# Editing an antibody Fv against bacterial ApaG

The most distinctive residue of this site on the bacterial protein ApaG is a loop glycine, whose lack of a side chain leaves its backbone open to hydrogen bonds from the antibody. All structures and verdicts here are computed, and none has been checked by experiment.

Target: MRSRRTNGVRVDVSVEYVQGKSTPALNQYLFAYEITISNENPEAVQLLHRHWTITDALGRVEEVKGPGVIGKQPRLKPGESFTYDSFCPLPTPFGSMRGTFKMMRDNGAIFEVEVPLFSLVQVETKGPGDGKGTADFLPPLT

Starting Fv: VH: QITLKESGPTLVKPTQTLTLTCTFSGFSPTKNGRRMSWIRQPPGKALEWLALISTSDDTQNNPSLKSRLTVTKDTSKNQVVLTMTNMDPVDTATYYCARMTLTGPFDYWGQGTLVTVSS VL: DIQMTQSPSSLSTSVGDRVTITCRASQGILRALAWYQQKPGKAPKLLIYEADKLQSGVASRFSGSGSGTDFTFTISSLQPEDVATYFCQQDYSPPFTFGQGTKLEIK

H: and L: mark the antibody's heavy and light chains, and unprefixed residues belong to ApaG. Numbering is sequential along each chain. The parent sequence is the best design so far.

In the starting model, the light chain holds the loop from Gln19 to Lys21. Heavy-chain CDR-H3 lies on strand residues Glu16, Ala32 and Asp85, while CDR-H2 meets Lys72, Phe82 and Thr83.

## H:T55R + L:L30G

The calculation strongly disfavors H:T55R + L:L30G. In the parent sequence, H:Thr55 rests against Thr83 and L:Leu30 against Lys21, but the mutant cannot be placed reliably. Arginine may crowd the strand, or glycine may leave Lys21 unsupported.

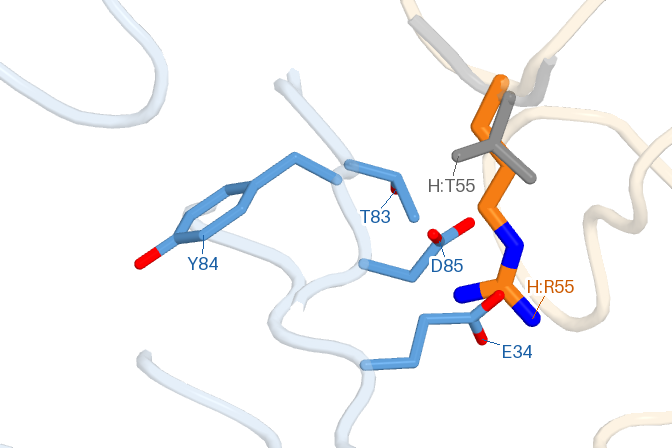
H:T55R overlaid on the parent's pose, with the old side chain gray, the new one orange, and target residues Glu34, Thr83, Tyr84 and Asp85 blue. The close-ups each come from a single predicted structure, whose polar contacts are dashed; some don't hold up in repeat predictions, and the text doesn't count them.

## H:D57G + H:D58T

H:D57G + H:D58T is disfavored. Position H:57 has no stable partner before or after, whereas H:Asp58 forms a salt bridge with Lys72, which threonine only grazes. The pose shifts, bringing H:Arg35 against Thr134 and H:Leu102 against Gly133. The lost charge pair is a plausible cause, though glycine could also loosen CDR-H2.

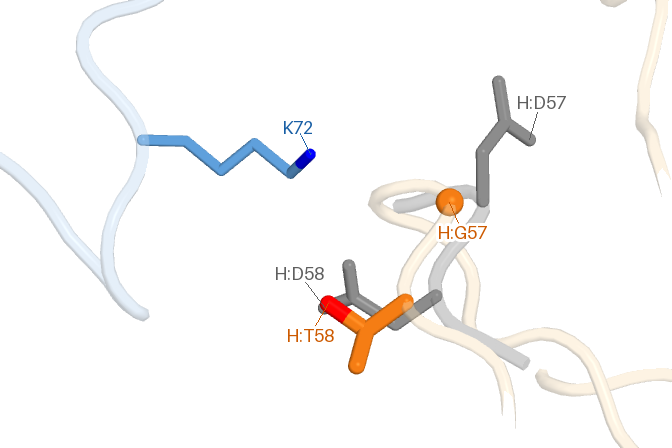
H:D58T and H:D57G, shown with target Lys72.

## H:D58W + L:R31E

H:D58W + L:R31E is disfavored by a wide margin, and no dependable pose emerges. Tryptophan cannot keep the salt bridge to Lys72. Glutamate reverses the charge of L:Arg31, which in the parent hydrogen-bonds to the backbone of Gln19 and Gly20. Either edit could be responsible.

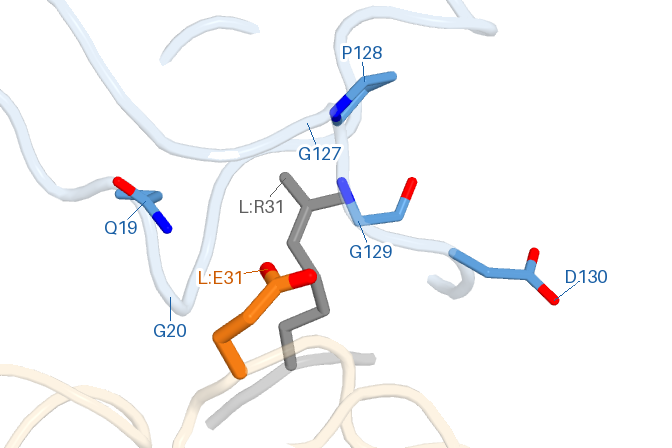
L:R31E with target Gln19, Gly20 and Gly127 through Asp130.

## H:R35Y

On its own, H:R35Y is disfavored. H:Arg35 in CDR-H1 only brushes Asp85, yet with tyrosine the antibody's placement becomes uncertain. So faint a contact explains little, although attraction between opposite charges may help at a distance.

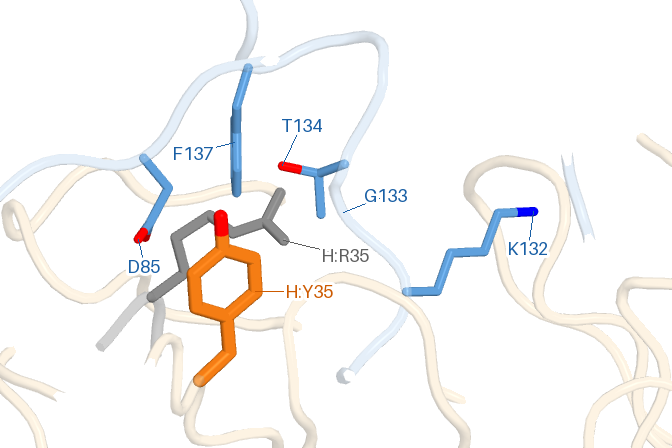
H:R35Y with target Asp85, Lys132, Gly133, Thr134 and Phe137.

## H:N32S + H:D58A

The mutant H:N32S + H:D58A is heavily disfavored and has no convincing pose. H:Asn32 has no lasting target contact to lose, while alanine removes the carboxylate that pairs with Lys72. Suspicion again falls on the loss of H:Asp58, but the edit is not isolated.

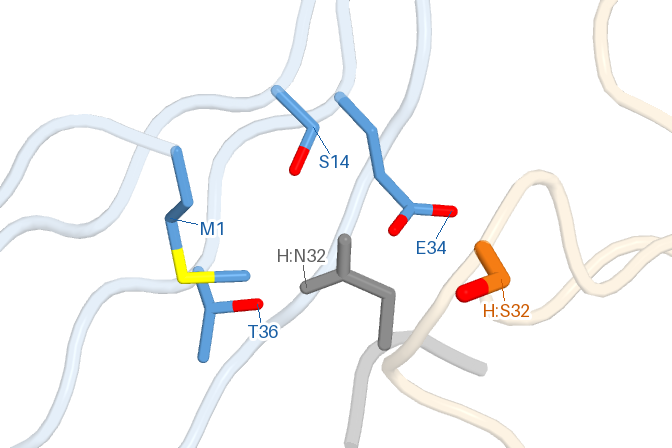
H:N32S overlaid on the parent's pose, with target Met1, Ser14, Glu34 and Thr36.

## H:T55S + L:Y92L

H:T55S + L:Y92L comes out strongly disfavored. Serine takes a methyl group from the residue lying against Thr83, and leucine replaces a CDR-L3 tyrosine that hardly reaches Lys21. The mutant gives no reliable pose, and these modest contacts do not explain so large a drop.

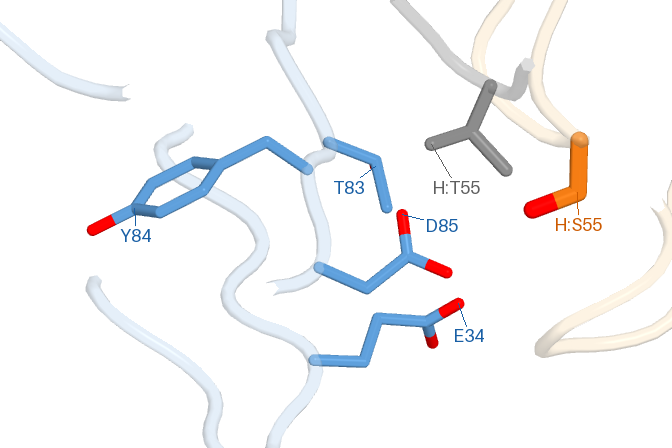
H:T55S with target Glu34, Thr83, Tyr84 and Asp85.

## L:A32V

The calculation sharply disfavors L:A32V. L:Ala32 sits against Lys21 and shares a backbone-to-backbone hydrogen bond with Gly20. Valine leaves the pose unresolved. Its branched side chain probably does not fit where the two main chains come so close.

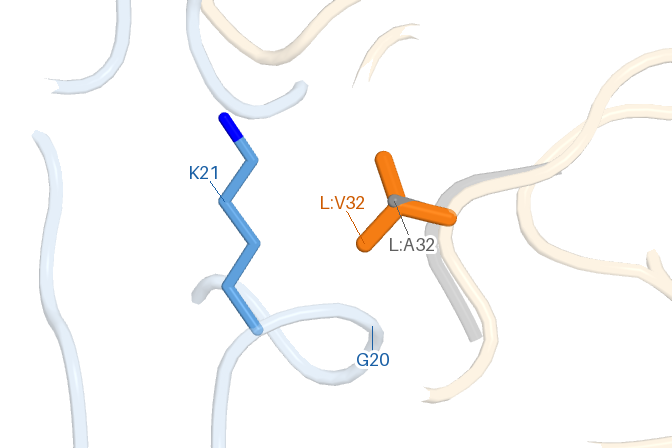
L:A32V with target Gly20 and Lys21.

## L:L30K + L:K53R

L:L30K + L:K53R is favored by the calculation, and both edits enter the parent sequence. L:Lys30 keeps leucine's packing against Lys21 and adds hydrogen bonds to that residue's backbone and to Thr23. L:Arg53 retains the hydrogen bond to Gln19 and also reaches Thr125, bonding to it and lying against it.

Nearby, L:Glu50 gains a backbone hydrogen bond to Gln19, while L:Arg31 loses its bond to the Gln19 backbone. Long side chains with polar tips seem to suit these loops, though the credit cannot be divided.

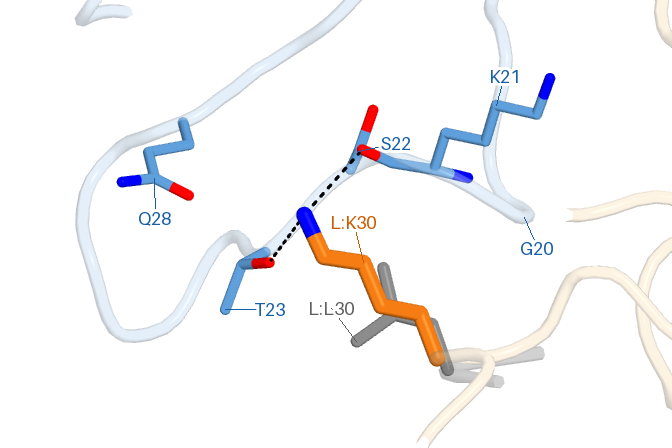
L:L30K with target Gly20, Lys21, Ser22, Thr23 and Gln28.

## H:T55A + L:Y92L

The calculation favors H:T55A + L:Y92L, so both are carried forward. In the current parent, H:Thr55 lies against Thr83 and hydrogen-bonds to its backbone, and alanine keeps only the packing. L:Leu92 skims Lys21 as tyrosine does, and L:Lys30 loses its bond to Thr23.

These contacts do not account for the gain. The earlier mutant containing L:Y92L has a different parent, so this is not a clean comparison of alanine with serine.

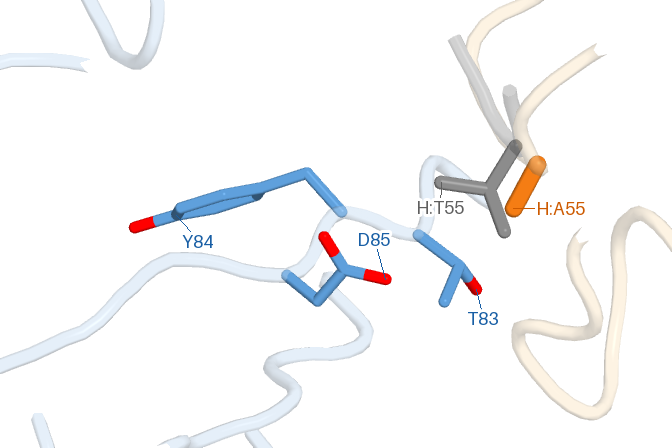
H:T55A with target Thr83, Tyr84 and Asp85.

## L:D52N

L:D52N is favored and joins the parent sequence. This CDR-L2 residue keeps its hydrogen bond to Gln19 and adds one to the Thr125 backbone. An amide can donate hydrogen bonds where a carboxylate cannot, which may explain the gain.

The pose also shifts. L:Arg31 recovers its bond to the Gln19 backbone and forms a salt bridge with Glu124, and the bond from L:Arg53 to Thr125 appears anew. Removing a negative charge may ease the approach to Glu124.

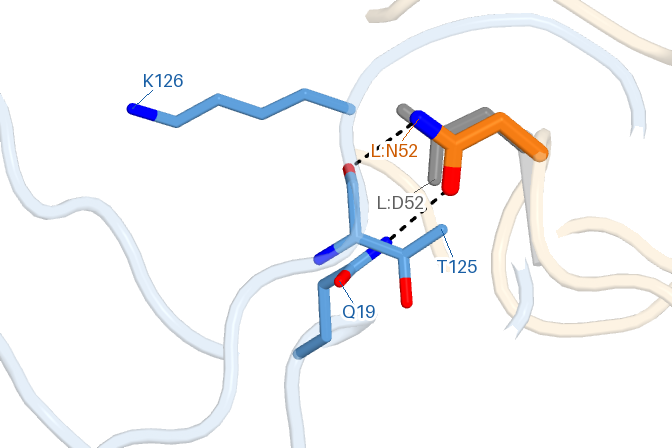
L:D52N with target Gln19, Thr125 and Lys126.

## L:I29V + L:R53Y

L:I29V + L:R53Y is strongly disfavored. Position L:29 stays at the fringe of Gly20. L:Tyr53 still lies against Gln19 and Thr125, but hydrogen-bonds to Gln19 instead of Thr125. As the pose shifts, L:Arg31 loses its links to Glu124 and the Gln19 backbone, and L:Asn52 lets go of Thr125. The ring may disrupt this network, although valine could contribute by reshaping CDR-L1.

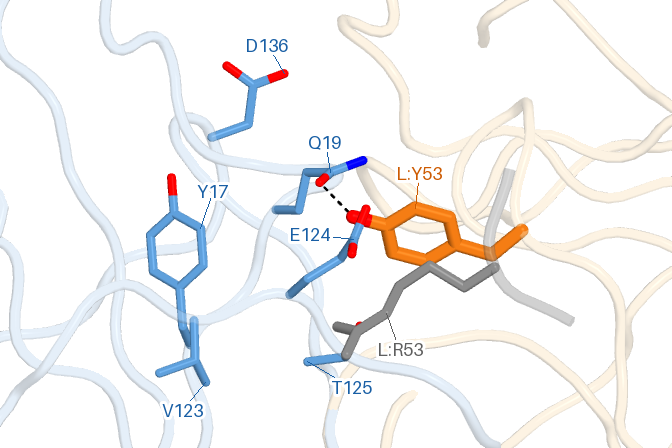
L:R53Y with target Tyr17, Gln19, Val123, Glu124 and Thr125.

## H:A55R

The calculation disfavors H:A55R. Arginine keeps alanine's contact with Thr83 and adds salt bridges to Glu34 and Asp85, while L:Arg53 gains a bond to Gln19. However, H:Arg35 loses the salt bridge it now makes with Asp85, and H:Ser56 comes off Phe82. The new arginine appears to compete with an existing partner, so added salt bridges need not be a net gain.

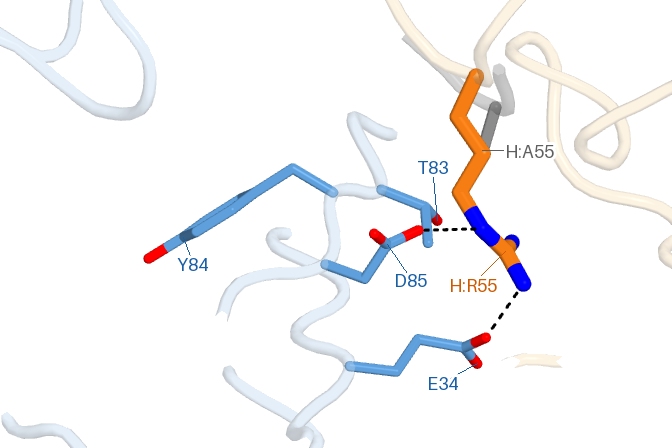
H:A55R with target Glu34, Thr83, Tyr84 and Asp85.

## H:L102N + L:L92D

H:L102N + L:L92D is disfavored by a large margin. H:Leu102 in CDR-H3 nestles against Glu16, Ala32 and Asp85, whereas asparagine makes only glancing contacts. Position L:92 remains marginal to Lys21. L:Arg31 and L:Asn52 also lose their bonds to the Gln19 and Thr125 backbones, respectively. Lost nonpolar packing is a likely cause, but the aspartate may share the blame.

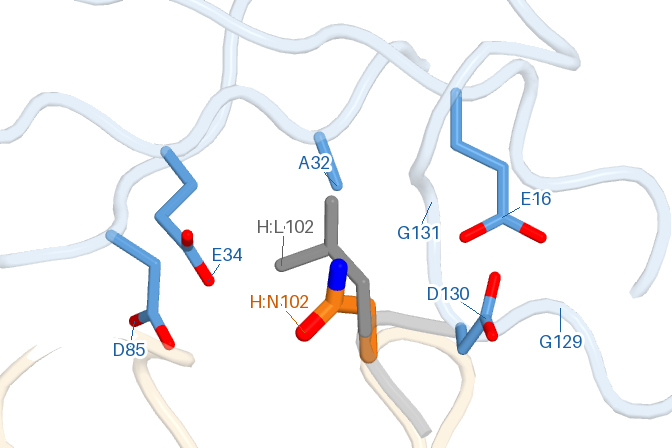
H:L102N with target Glu16, Ala32, Glu34 and Asp85.

## H:S56D

H:S56D is disfavored by the calculation. Like serine, aspartate lies against Lys72 and Phe82, and in a shifted pose it adds contact with Ile70 and a backbone hydrogen bond to Lys72. No salt bridge forms, so the cost may come from placing an unpaired charge beside nonpolar side chains.

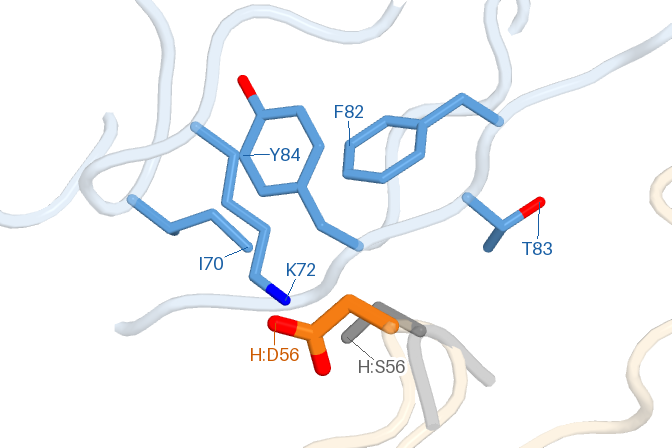
H:S56D with target Ile70, Lys72, Phe82, Thr83 and Tyr84.

## H:L102R + L:L92D

Relative to the parent sequence, H:L102R + L:L92D is disfavored. Arginine trades leucine's packing for a salt bridge with Glu34, and L:Asp92 again scarcely meets Lys21. The drop is smaller than with asparagine in the same background, perhaps because the bridge partly compensates.

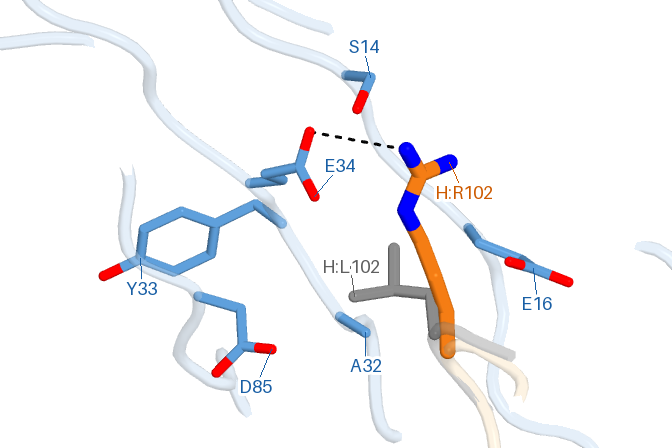
H:L102R with target Ser14, Glu16, Ala32, Glu34 and Asp85.

## The resulting design and what ApaG wants

The best design carries H:T55A + L:L30K + L:D52N + L:K53R + L:Y92L. The calculation strongly favors it over the start and predicts its interface with confidence.

Final Fv: VH: QITLKESGPTLVKPTQTLTLTCTFSGFSPTKNGRRMSWIRQPPGKALEWLALISASDDTQNNPSLKSRLTVTKDTSKNQVVLTMTNMDPVDTATYYCARMTLTGPFDYWGQGTLVTVSS VL: DIQMTQSPSSLSTSVGDRVTITCRASQGIKRALAWYQQKPGKAPKLLIYEANRLQSGVASRFSGSGSGTDFTFTISSLQPEDVATYFCQQDLSPPFTFGQGTKLEIK

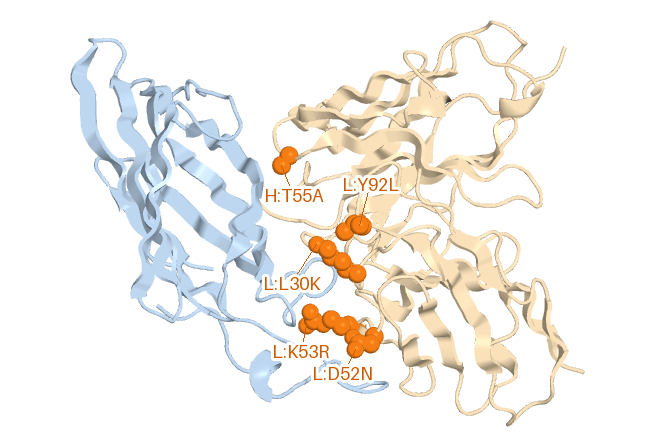
The final complex, with ApaG pale blue, the Fv pale orange, and side chains that differ from the start as orange spheres.

The predictions favor a light chain that grips the backbone of Gln19 to Lys21 through L:Arg31, L:Glu50, L:Asp91 and a small L:Ala32. Around that core they favor hydrogen-bond donors: L:Lys30 toward Lys21, and L:Asn52 and L:Arg53 toward Thr125, with L:Arg31 also pairing with Glu124.

On the heavy chain, the favored model has nonpolar H:Leu102 over Ala32 and small, neutral residues at H:55 and H:56 against Thr83 and Phe82. Salt bridges surround them, from H:Asp58 to Lys72, H:Arg35 to Asp85 and H:Lys31 to Glu34.

Single edits argue against valine at L:32, tyrosine at H:35, arginine at H:55 and aspartate at H:56. Paired edits suggest, less firmly, avoiding the loss of H:Asp58, an acid at L:31, tyrosine at L:53 and polar replacements for H:Leu102.